The target is 30S ribosomal protein S30 from Nonlabens.

Target sequence: MEVVFNYQHVTGSTELEAYTKEKLQTIFDRYDWVTRADVFFRLENTSSRETGMIANIRLSAPGPRLFAEESHDTFKESVAKAVDQLKTQCEKRKASLIDHA

Starting antibody Fv, with heavy (HC) and light (LC) chains each numbered sequentially: VH: EVQLQESGPSLVKPSQTLSLTCSVTGDSITSGEWSWIRKFPGNKLEYMGYIIGLGLTYYHPSLKSRISITRDTSKNQHYLQLSSVTTEDTATYYCANIQNGYWGEGTLVTVSA VL: DIVLTQSPATLSVTPGDSVSLSCRASQSVYFFLHWYQQKSHESPRLLIKYVSESVSGIPSRFSGSGSGTDFTLSINSVETEDFGMYFCQQDITSFDTFGGGTKLEIK

In silico complex, binder last:
Amino acid sequence: MEVVFNYQHVTGSTELEAYTKEKLQTIFDRYDWVTRADVFFRLENTSSRETGMIANIRLSAPGPRLFAEESHDTFKESVAKAVDQLKTQCEKRKASLIDHA
Amino acid sequence: EVQLQESGPSLVKPSQTLSLTCSVTGDSITSGEWSWIRKFPGNKLEYMGYIIGLGLTYYHPSLKSRISITRDTSKNQHYLQLSSVTTEDTATYYCANIQNGYWGEGTLVTVSA
Amino acid sequence: DIVLTQSPATLSVTPGDSVSLSCRASQSVYFFLHWYQQKSHESPRLLIKYVSESVSGIPSRFSGSGSGTDFTLSINSVETEDFGMYFCQQDITSFDTFGGGTKLEIK
Repeated sequence: MEVVFNYQHVTGSTELEAYTKEKLQTIFDRYDWVTRADVFFRLENTSSRETGMIANIRLSAPGPRLFAEESHDTFKESVAKAVDQLKTQCEKRKASLIDHA
Repeated sequence: EVQLQESGPSLVKPSQTLSLTCSVTGDSITSGEWSWIRKFPGNKLEYMGYIIGLGLTYYHPSLKSRISITRDTSKNQHYLQLSSVTTEDTATYYCANIQNGYWGEGTLVTVSA
Repeated sequence: DIVLTQSPATLSVTPGDSVSLSCRASQSVYFFLHWYQQKSHESPRLLIKYVSESVSGIPSRFSGSGSGTDFTLSINSVETEDFGMYFCQQDITSFDTFGGGTKLEIK
């Protein structure tokens, strides 16, 4: 599984990348048809709603790609919530893949 | 160095099946997304679909009834079949792995009576 | 479907000019917007990925900017080898779509 990181005007962190890979591993372990994750970190210029630490995660999989965006007080929380969204989407996709035969 | 090369007939009659081969060297088609894209006269590009390492495919809905993408991993090739062609299918056809930036040179296919 | 609208359709310039090419998406594509160059009789060449990320082997005069729905490819000091077609492409969720293209031609 490939995980690719992109930082949009924010400083990268090896700790954040390690945390993100750990959370994504729970997806890769369950859904072996997910081939790649593209992870983007940025700060949103919001009017004091949710501090704007945004994680965007796209999963490459058969069919339309899966995508989640979360914005929270820390990037780690945003990653955790985005991964939760993606798990729900992966379960739906799993059912659809069974119907391809 | 990764190279992709399209091959197949350059002229196809209406109602027939267009069949193209993409030969890949320098990388294995058992991993990644392997795609077909076409460019119409007038420079419009259309993403047609792809096949992945598990053999699963994904097709543009407008083509879903007519398109088939398959592969032969022992030859490191993937294939496009487009049935019931019309003159509107005249285009330059490319095979690609877009995520890694690999494109074939393209092959012009003309559909004409 | 997500529609990518490129403007202008044609841009006539003299070598040495600096130019900006526009791409607008019908809905947010976040950072999943890429730029390609295609010269006559060549295959598309990736110039910029993920809005603004440079690609190895591409001259530094090419740069990208934008967010959400509005994106720009900038060419600082156009050279004679830069004339050709420029496409934006999105791949956020479904059907990697291309814009209609901008033709960059000599004035």

All structures and outcomes here are computed predictions, and none has been tested by experiment.

## Variant 1: HC Q99E

HC Gln99 hydrogen-bonds to target Ser60. Replacing it with glutamate gives a predicted loss. The variant cannot be placed reliably on the target, so a preference for the neutral amide is only an inference.

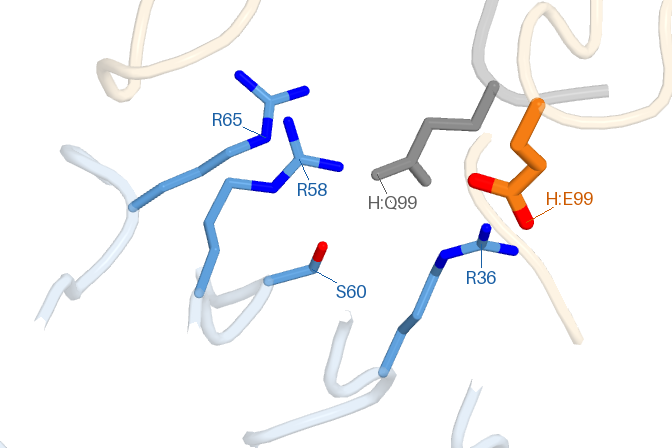
HC Q99E, with the old side chain gray, the new one orange, and target Arg36, Arg58, Ser60 and Arg65 blue. Only one of the repeated predictions is pictured each time, with dashes for its possible hydrogen bonds; a bond that most other predictions lack is treated as absent in the text.

## Variant 2: HC E33R

This replacement reverses the charge of HC Glu33, which forms a salt bridge with target Arg65. The variant is predicted to bind far worse, and the starting design remains the running best. No dependable structure emerges, but trading attraction for repulsion is the likely cause.

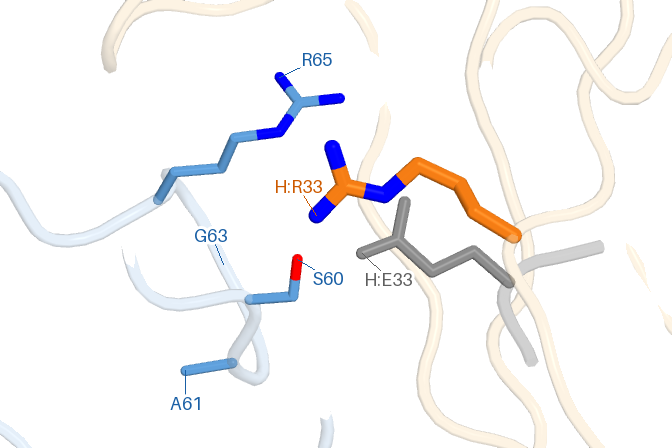
HC E33R beside target Ser60, Ala61, Gly63 and Arg65.

## Variant 3: HC N100R, LC S52T

Neither HC Asn100 nor LC Ser52 has a lasting contact with the target. The pair of replacements comes out ahead in the prediction and is carried forward. HC Arg100 just reaches target Glu2, and LC Thr52 grazes target Gln8. Opposite charges attract even at a distance, which may favor the arginine, but such faint contacts do not settle the cause.

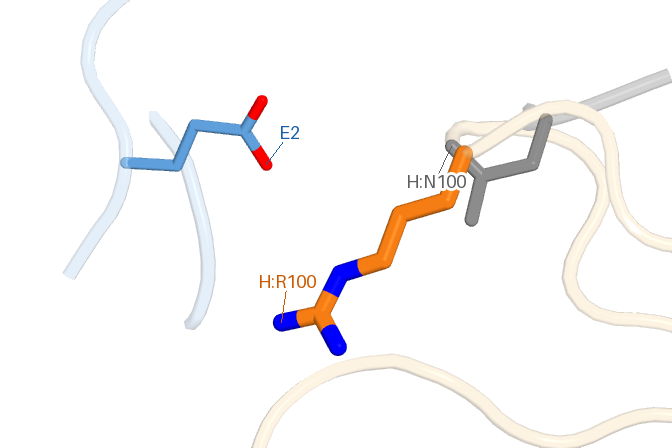
HC N100R with target Glu2.

## Variant 4: LC Y30R

LC Tyr30 rests against target Phe67. With arginine in its place the modelled interaction gets stronger, giving a new running best. LC Arg30 forms a salt bridge with target Glu69, although it also approaches the positive target Arg42. The new ion pair apparently outweighs both that repulsion and the loss of the ring.

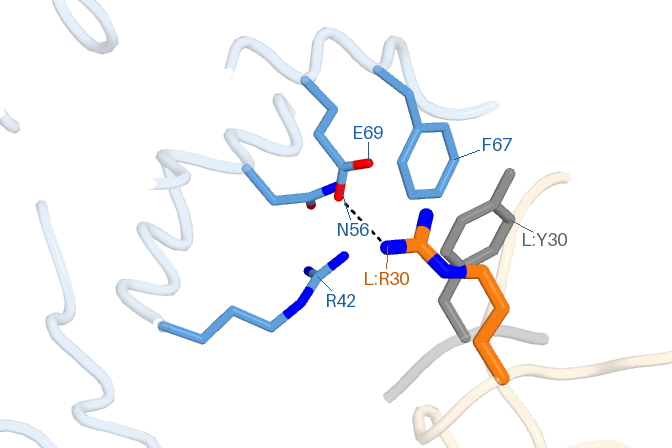
LC Y30R among target Arg42, Asn56, Phe67 and Glu69.

## Variant 5: HC G32V, HC I52W, LC I92W

Three residues grow at once. HC Gly32 brushes target Thr35, HC Ile52 sits against target Trp33, Thr35 and Pro62, and LC Ile92 meets target Phe67. The combination is predicted to be damaging and is dropped.

HC Trp52 adds contacts with target Ser60 and Ala61 and a hydrogen bond to the backbone of target Trp33. LC Trp92 stays on target Phe67, while HC Val32 finds no partner. The contacts do not explain the loss, and touching more of the target need not mean fitting it better.

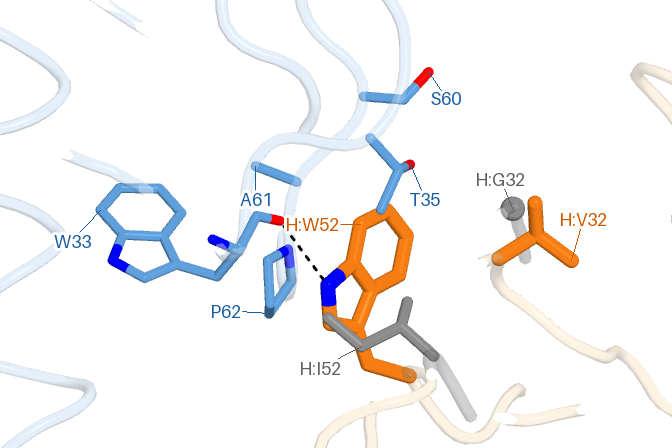
HC I52W and G32V with target Trp33, Thr35, Ser60, Ala61 and Pro62.

## Variant 6: HC L54R, HC L56F, LC S54L

In CDR-H2, HC Leu54 touches target Asp32 and Trp33, and HC Leu56 touches target Trp33 and Pro62. LC Ser54 has no regular partner. The result is a predicted gain, and all three replacements join the running best.

HC Arg54 forms a salt bridge with target Asp32, and HC Phe56 keeps the leucine's partners while reaching target Leu97. HC Tyr58 loses target Pro62, and LC Leu54 remains unengaged. Charge pairing and broader hydrophobic packing are both plausible causes, but neither is isolated.

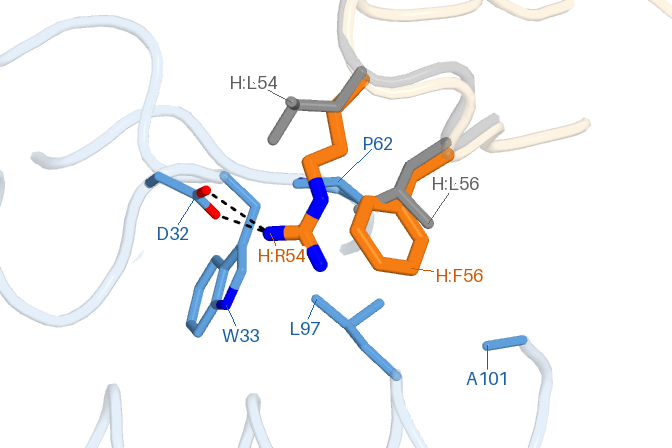
HC L56F and L54R near target Asp32, Trp33, Pro62 and Leu97.

## Variant 7: HC Q99E

Glutamate is tried again, now with HC Gln99 lying against target Arg36 as well as bonding to target Ser60. The variant comes out far behind in the prediction. HC Glu99 gains a salt bridge with target Arg36 but gives up the serine bond, and LC Tyr50 loses its hydrogen bond to target Asp38. A charge is costly to remove from water, and the bridge may not repay that cost.

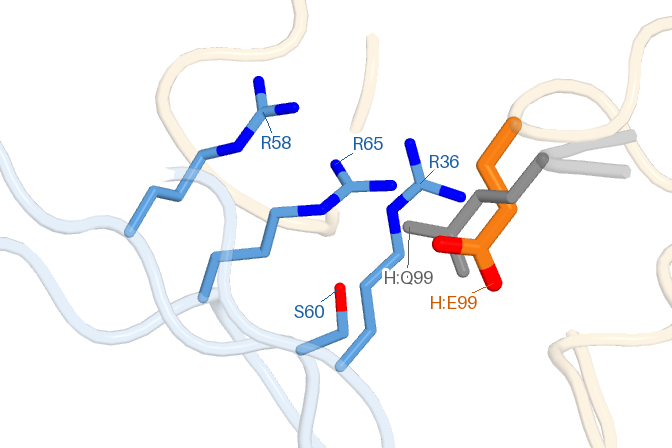
HC Q99E amid target Arg36, Arg58, Ser60 and Arg65.

## Variant 8: LC I92V

LC Ile92 only skims target Arg58, Arg65 and Phe67. Shortening it to valine is predicted to be tolerated, with no clear change, so the running best keeps isoleucine. Valine makes the same glancing contacts, suggesting that the extra carbon does little.

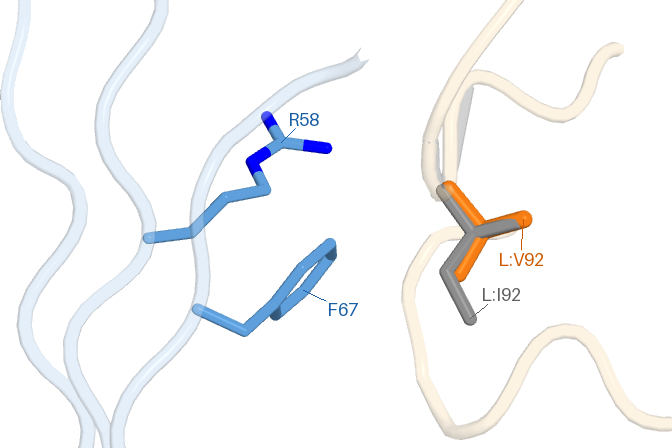
LC I92V beside target Arg58 and Phe67.

## Variant 9: HC I52L, HC F56N, LC F31Y

Between them, HC Ile52 and HC Phe56 cover target Trp33, Thr35, Pro62 and Leu97, while LC Phe31 meets target Gln8 and Phe40. Replacing all three brings a large predicted loss.

HC Leu52 retains only target Thr35, and HC Asn56 falls out of contact. LC Tyr31 gains a hydrogen bond to target Asn56, but those from LC Tyr50 and LC Thr93 disappear. Uncovering the hydrophobic patch at target Trp33 and Pro62 probably contributes.

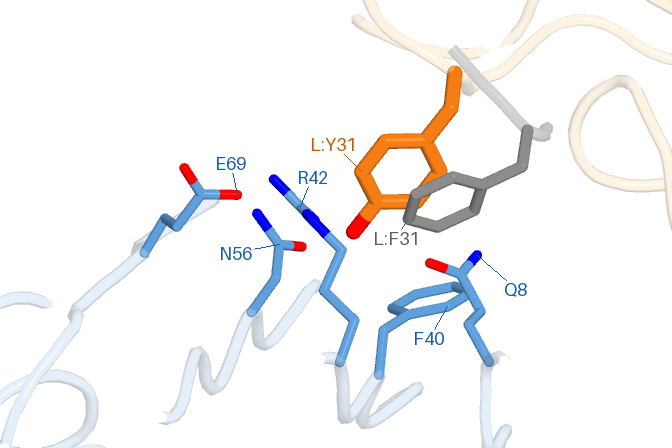
LC F31Y with target Gln8, Phe40, Arg42 and Asn56.

## Variant 10: HC Y58G, LC I92F

HC Tyr58 lies over target Gly63 and Pro64, and LC Ile92 makes only the light contacts described above. This variant is predicted to bind better and becomes the running best.

LC Phe92 settles against target Phe67, while HC Gly58 has no stable contact. LC Arg30 also reaches target Phe67 and LC Phe31 reaches target Asn56, though CDR-H2 gives up some packing. The meeting of two aromatic rings may help, but so may the room freed by removing the tyrosine.

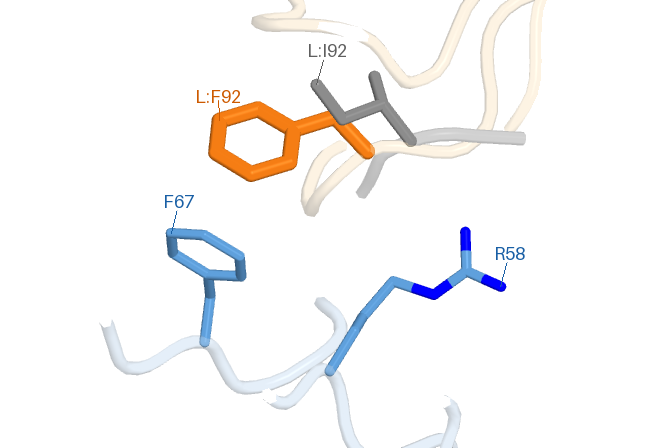
LC I92F beside target Arg58 and Phe67.

## Variant 11: LC F92Y

This replacement adds a hydroxyl to LC Phe92, the ring against target Phe67. The modelled interaction gets weaker. LC Tyr92 keeps that contact, but LC Arg30, LC Phe31 and LC Thr93 each lose some packing. The hydroxyl may be awkward to bury, or may nudge its neighbors aside.

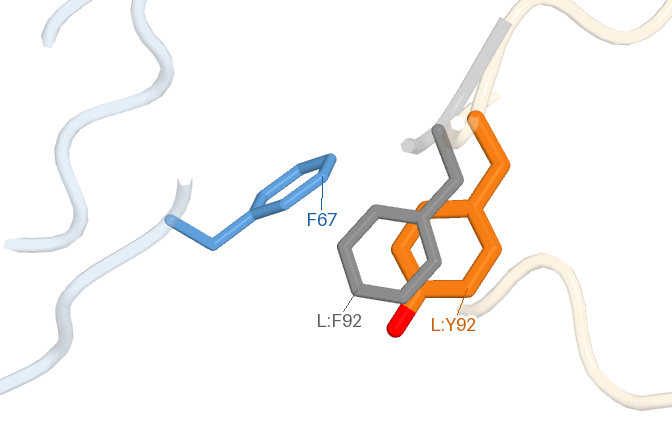
LC F92Y with target Phe67.

## Variant 12: HC I52W, HC R54K

HC Ile52 now contacts target Thr35, Ala61 and Pro62, and HC Arg54 pairs with target Asp32. Together the replacements are predicted to be very damaging. HC Trp52 touches only target Thr35 and Ser60, and HC Lys54 bonds to the backbone of target Asp32 without a salt bridge. Tryptophan may be too bulky here, although neither of its appearances tests it alone.

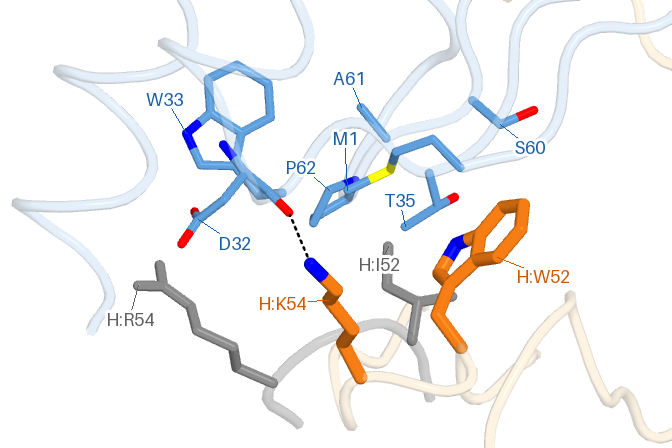
HC I52W and R54K near target Asp32, Thr35, Ser60 and Pro62.

## Variant 13: HC R54E, LC R30K

HC Arg54 and LC Arg30 form salt bridges with target Asp32 and Glu69, respectively. The variant comes out about level in the prediction and is not adopted.

LC Lys30 preserves its bridge and no longer crowds target Arg42, whereas HC Glu54 faces a like charge in target Asp32. The effects may cancel, or the bridge at HC position 54 may matter less than it appears to.

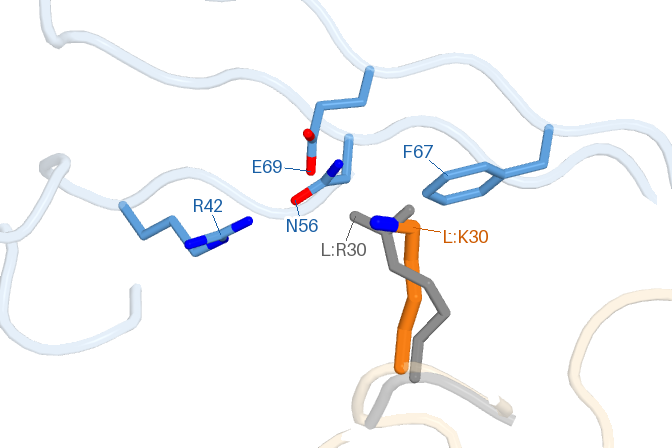
LC R30K among target Arg42, Asn56, Phe67 and Glu69.

## Variant 14: HC R100L, LC F92W

In the running best, HC Arg100 has a full salt bridge with target Glu2, and LC Phe92 lies against target Phe67. After both are replaced, the modelled interaction gets much weaker. HC Leu100 scarcely reaches target Glu2, while LC Trp92 holds its contact. The missing bridge is the most visible explanation, but the larger ring could share the blame.

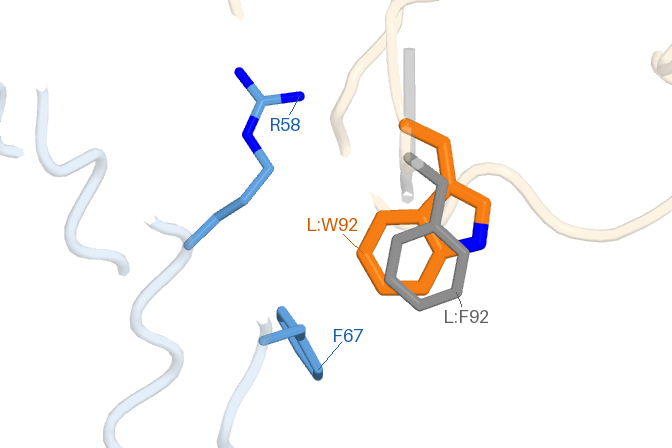
LC F92W beside target Arg58 and Phe67.

## Variant 15: LC Y50D, LC D91P

LC Tyr50 leans on target Phe40. LC Asp91 forms a salt bridge with target Arg58, and its backbone hydrogen-bonds to target Arg58 and Arg65. A large predicted loss follows, and the antibody docks differently.

LC Asp50 is left without a partner, and LC Pro91 lies against target Gly63. Losing an aromatic contact and a polar anchor together, with proline also constraining the loop, probably undoes the original fit.

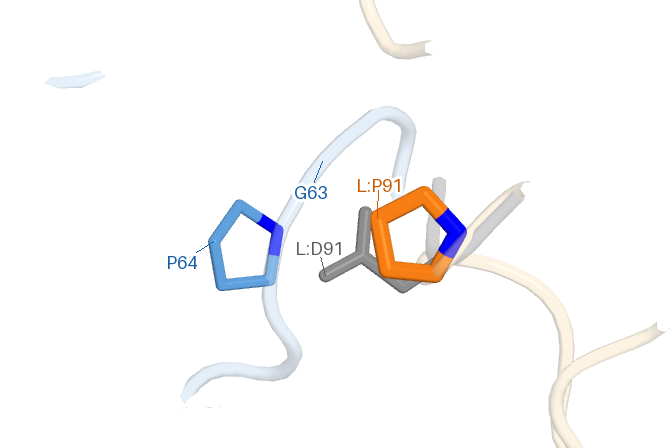
LC D91P near target Gly63 and Pro64, with the old binder laid onto the new pose.

## Variant 16: HC Y50I, HC R54L, LC T93V

HC Tyr50 bonds to the backbone of target Gly63, HC Arg54 pairs with target Asp32, and LC Thr93 makes a backbone-to-backbone hydrogen bond with target Arg65. The variant is predicted to bind worse.

LC Val93 keeps its bond, which needs no side-chain hydroxyl. HC Ile50 loses contact, HC Leu54 touches target Asp32 without a charge pair, and LC Glu53 releases target Asn6. These lost polar interactions probably outweigh the contacts gained elsewhere.

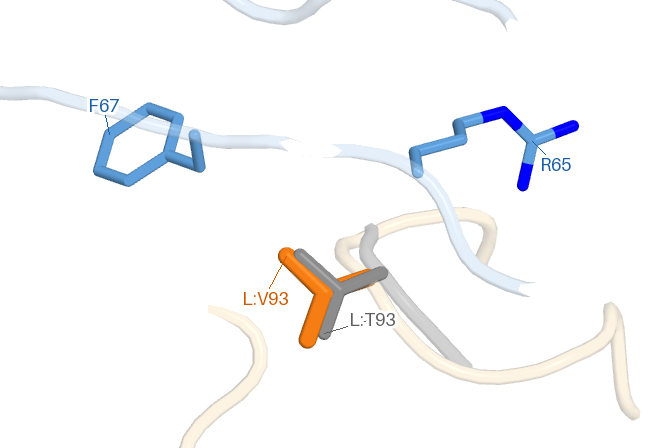
LC T93V with target Arg65 and Phe67.

## Variant 17: LC F31Y, LC F92L

LC Phe31 contacts target Phe40 and Asn56, and LC Phe92 contacts target Phe67. This pair of replacements comes out behind in the prediction. LC Tyr31 keeps only target Phe40, and although LC Leu92 still meets target Phe67, LC Arg30 no longer does. The two phenylalanines seem to support closer packing, but their shares cannot be separated.

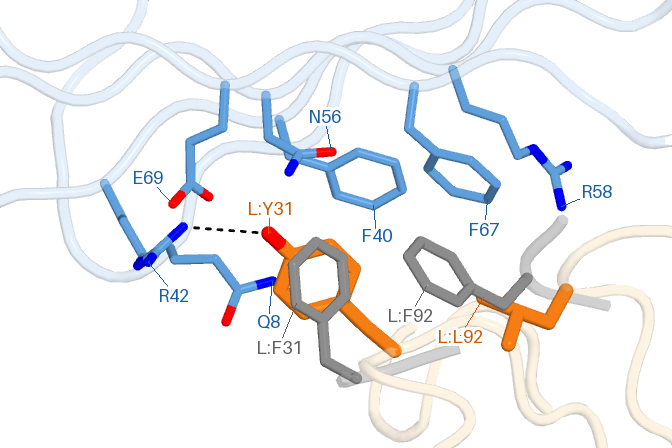
LC F31Y and F92L with target Phe40, Asn56, Arg58 and Phe67.

## Variant 18: LC F32P, LC D91G

LC Phe32 spans target Phe40, Arg58 and Phe67, while LC Asp91 holds target Arg58 and Arg65. The variant is predicted to bind far worse and sits differently on the target. LC Pro32 and LC Gly91 make only marginal contacts around target Gly63. Removing both the ring and the carboxylate that engage target Arg58 likely dismantles the center of the interface.

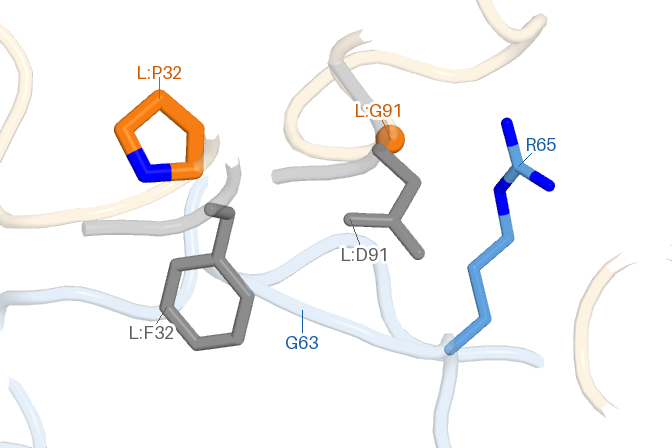
LC F32P and D91G near target Gly63 and Arg65, with the old binder laid onto the new pose.

## The final design

Variant 10 is the best overall. Its interface is modelled with confidence, and it is predicted to bind far better than the start. It carries HC L54R, L56F, Y58G and N100R, with LC Y30R, S52T, S54L and I92F.

Final sequence: VH: EVQLQESGPSLVKPSQTLSLTCSVTGDSITSGEWSWIRKFPGNKLEYMGYIIGRGFTGYHPSLKSRISITRDTSKNQHYLQLSSVTTEDTATYYCANIQRGYWGEGTLVTVSA VL: DIVLTQSPATLSVTPGDSVSLSCRASQSVRFFLHWYQQKSHESPRLLIKYVTELVSGIPSRFSGSGSGTDFTLSINSVETEDFGMYFCQQDFTSFDTFGGGTKLEIK

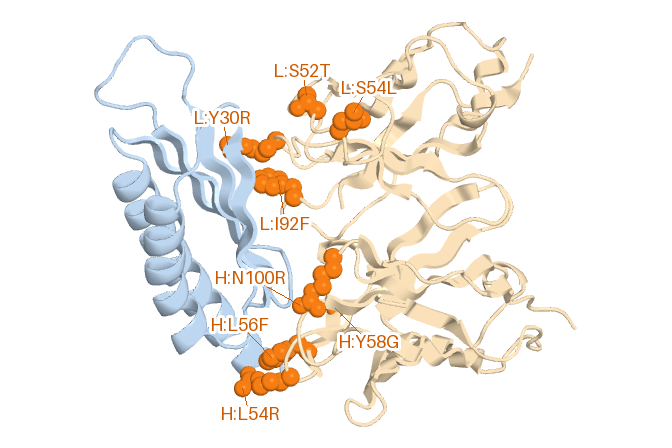
The final complex, with the target pale blue, the binder pale orange and side chains that differ from the start as orange spheres.

## What the target wants from a binder

The predictions favor aromatic rings at LC positions 31, 32, 50 and 92 over target Phe40 and Phe67, and hydrophobic HC Ile52 and HC Phe56 around target Trp33 and Pro62. Target Arg58 and Arg65 are met by the acids HC Glu33, LC Asp91 and LC Asp96, yet HC position 99 does better with neutral glutamine. A positive side chain at LC position 30 suits target Glu69, and HC Arg100 appears to suit target Glu2. The charge preference at HC position 54 is less clear.

Single replacements argue against arginine at HC position 33, glutamate at HC position 99 and tyrosine at LC position 92. Combined replacements warn, less conclusively, against tryptophan at HC position 52 or LC position 92, tyrosine at LC position 31, asparagine at HC position 56 and removal of HC Tyr50. LC Asp91 and the aromatic residues around it are best kept, since both variants that replace it along with a ring shift the pose and bring large predicted losses.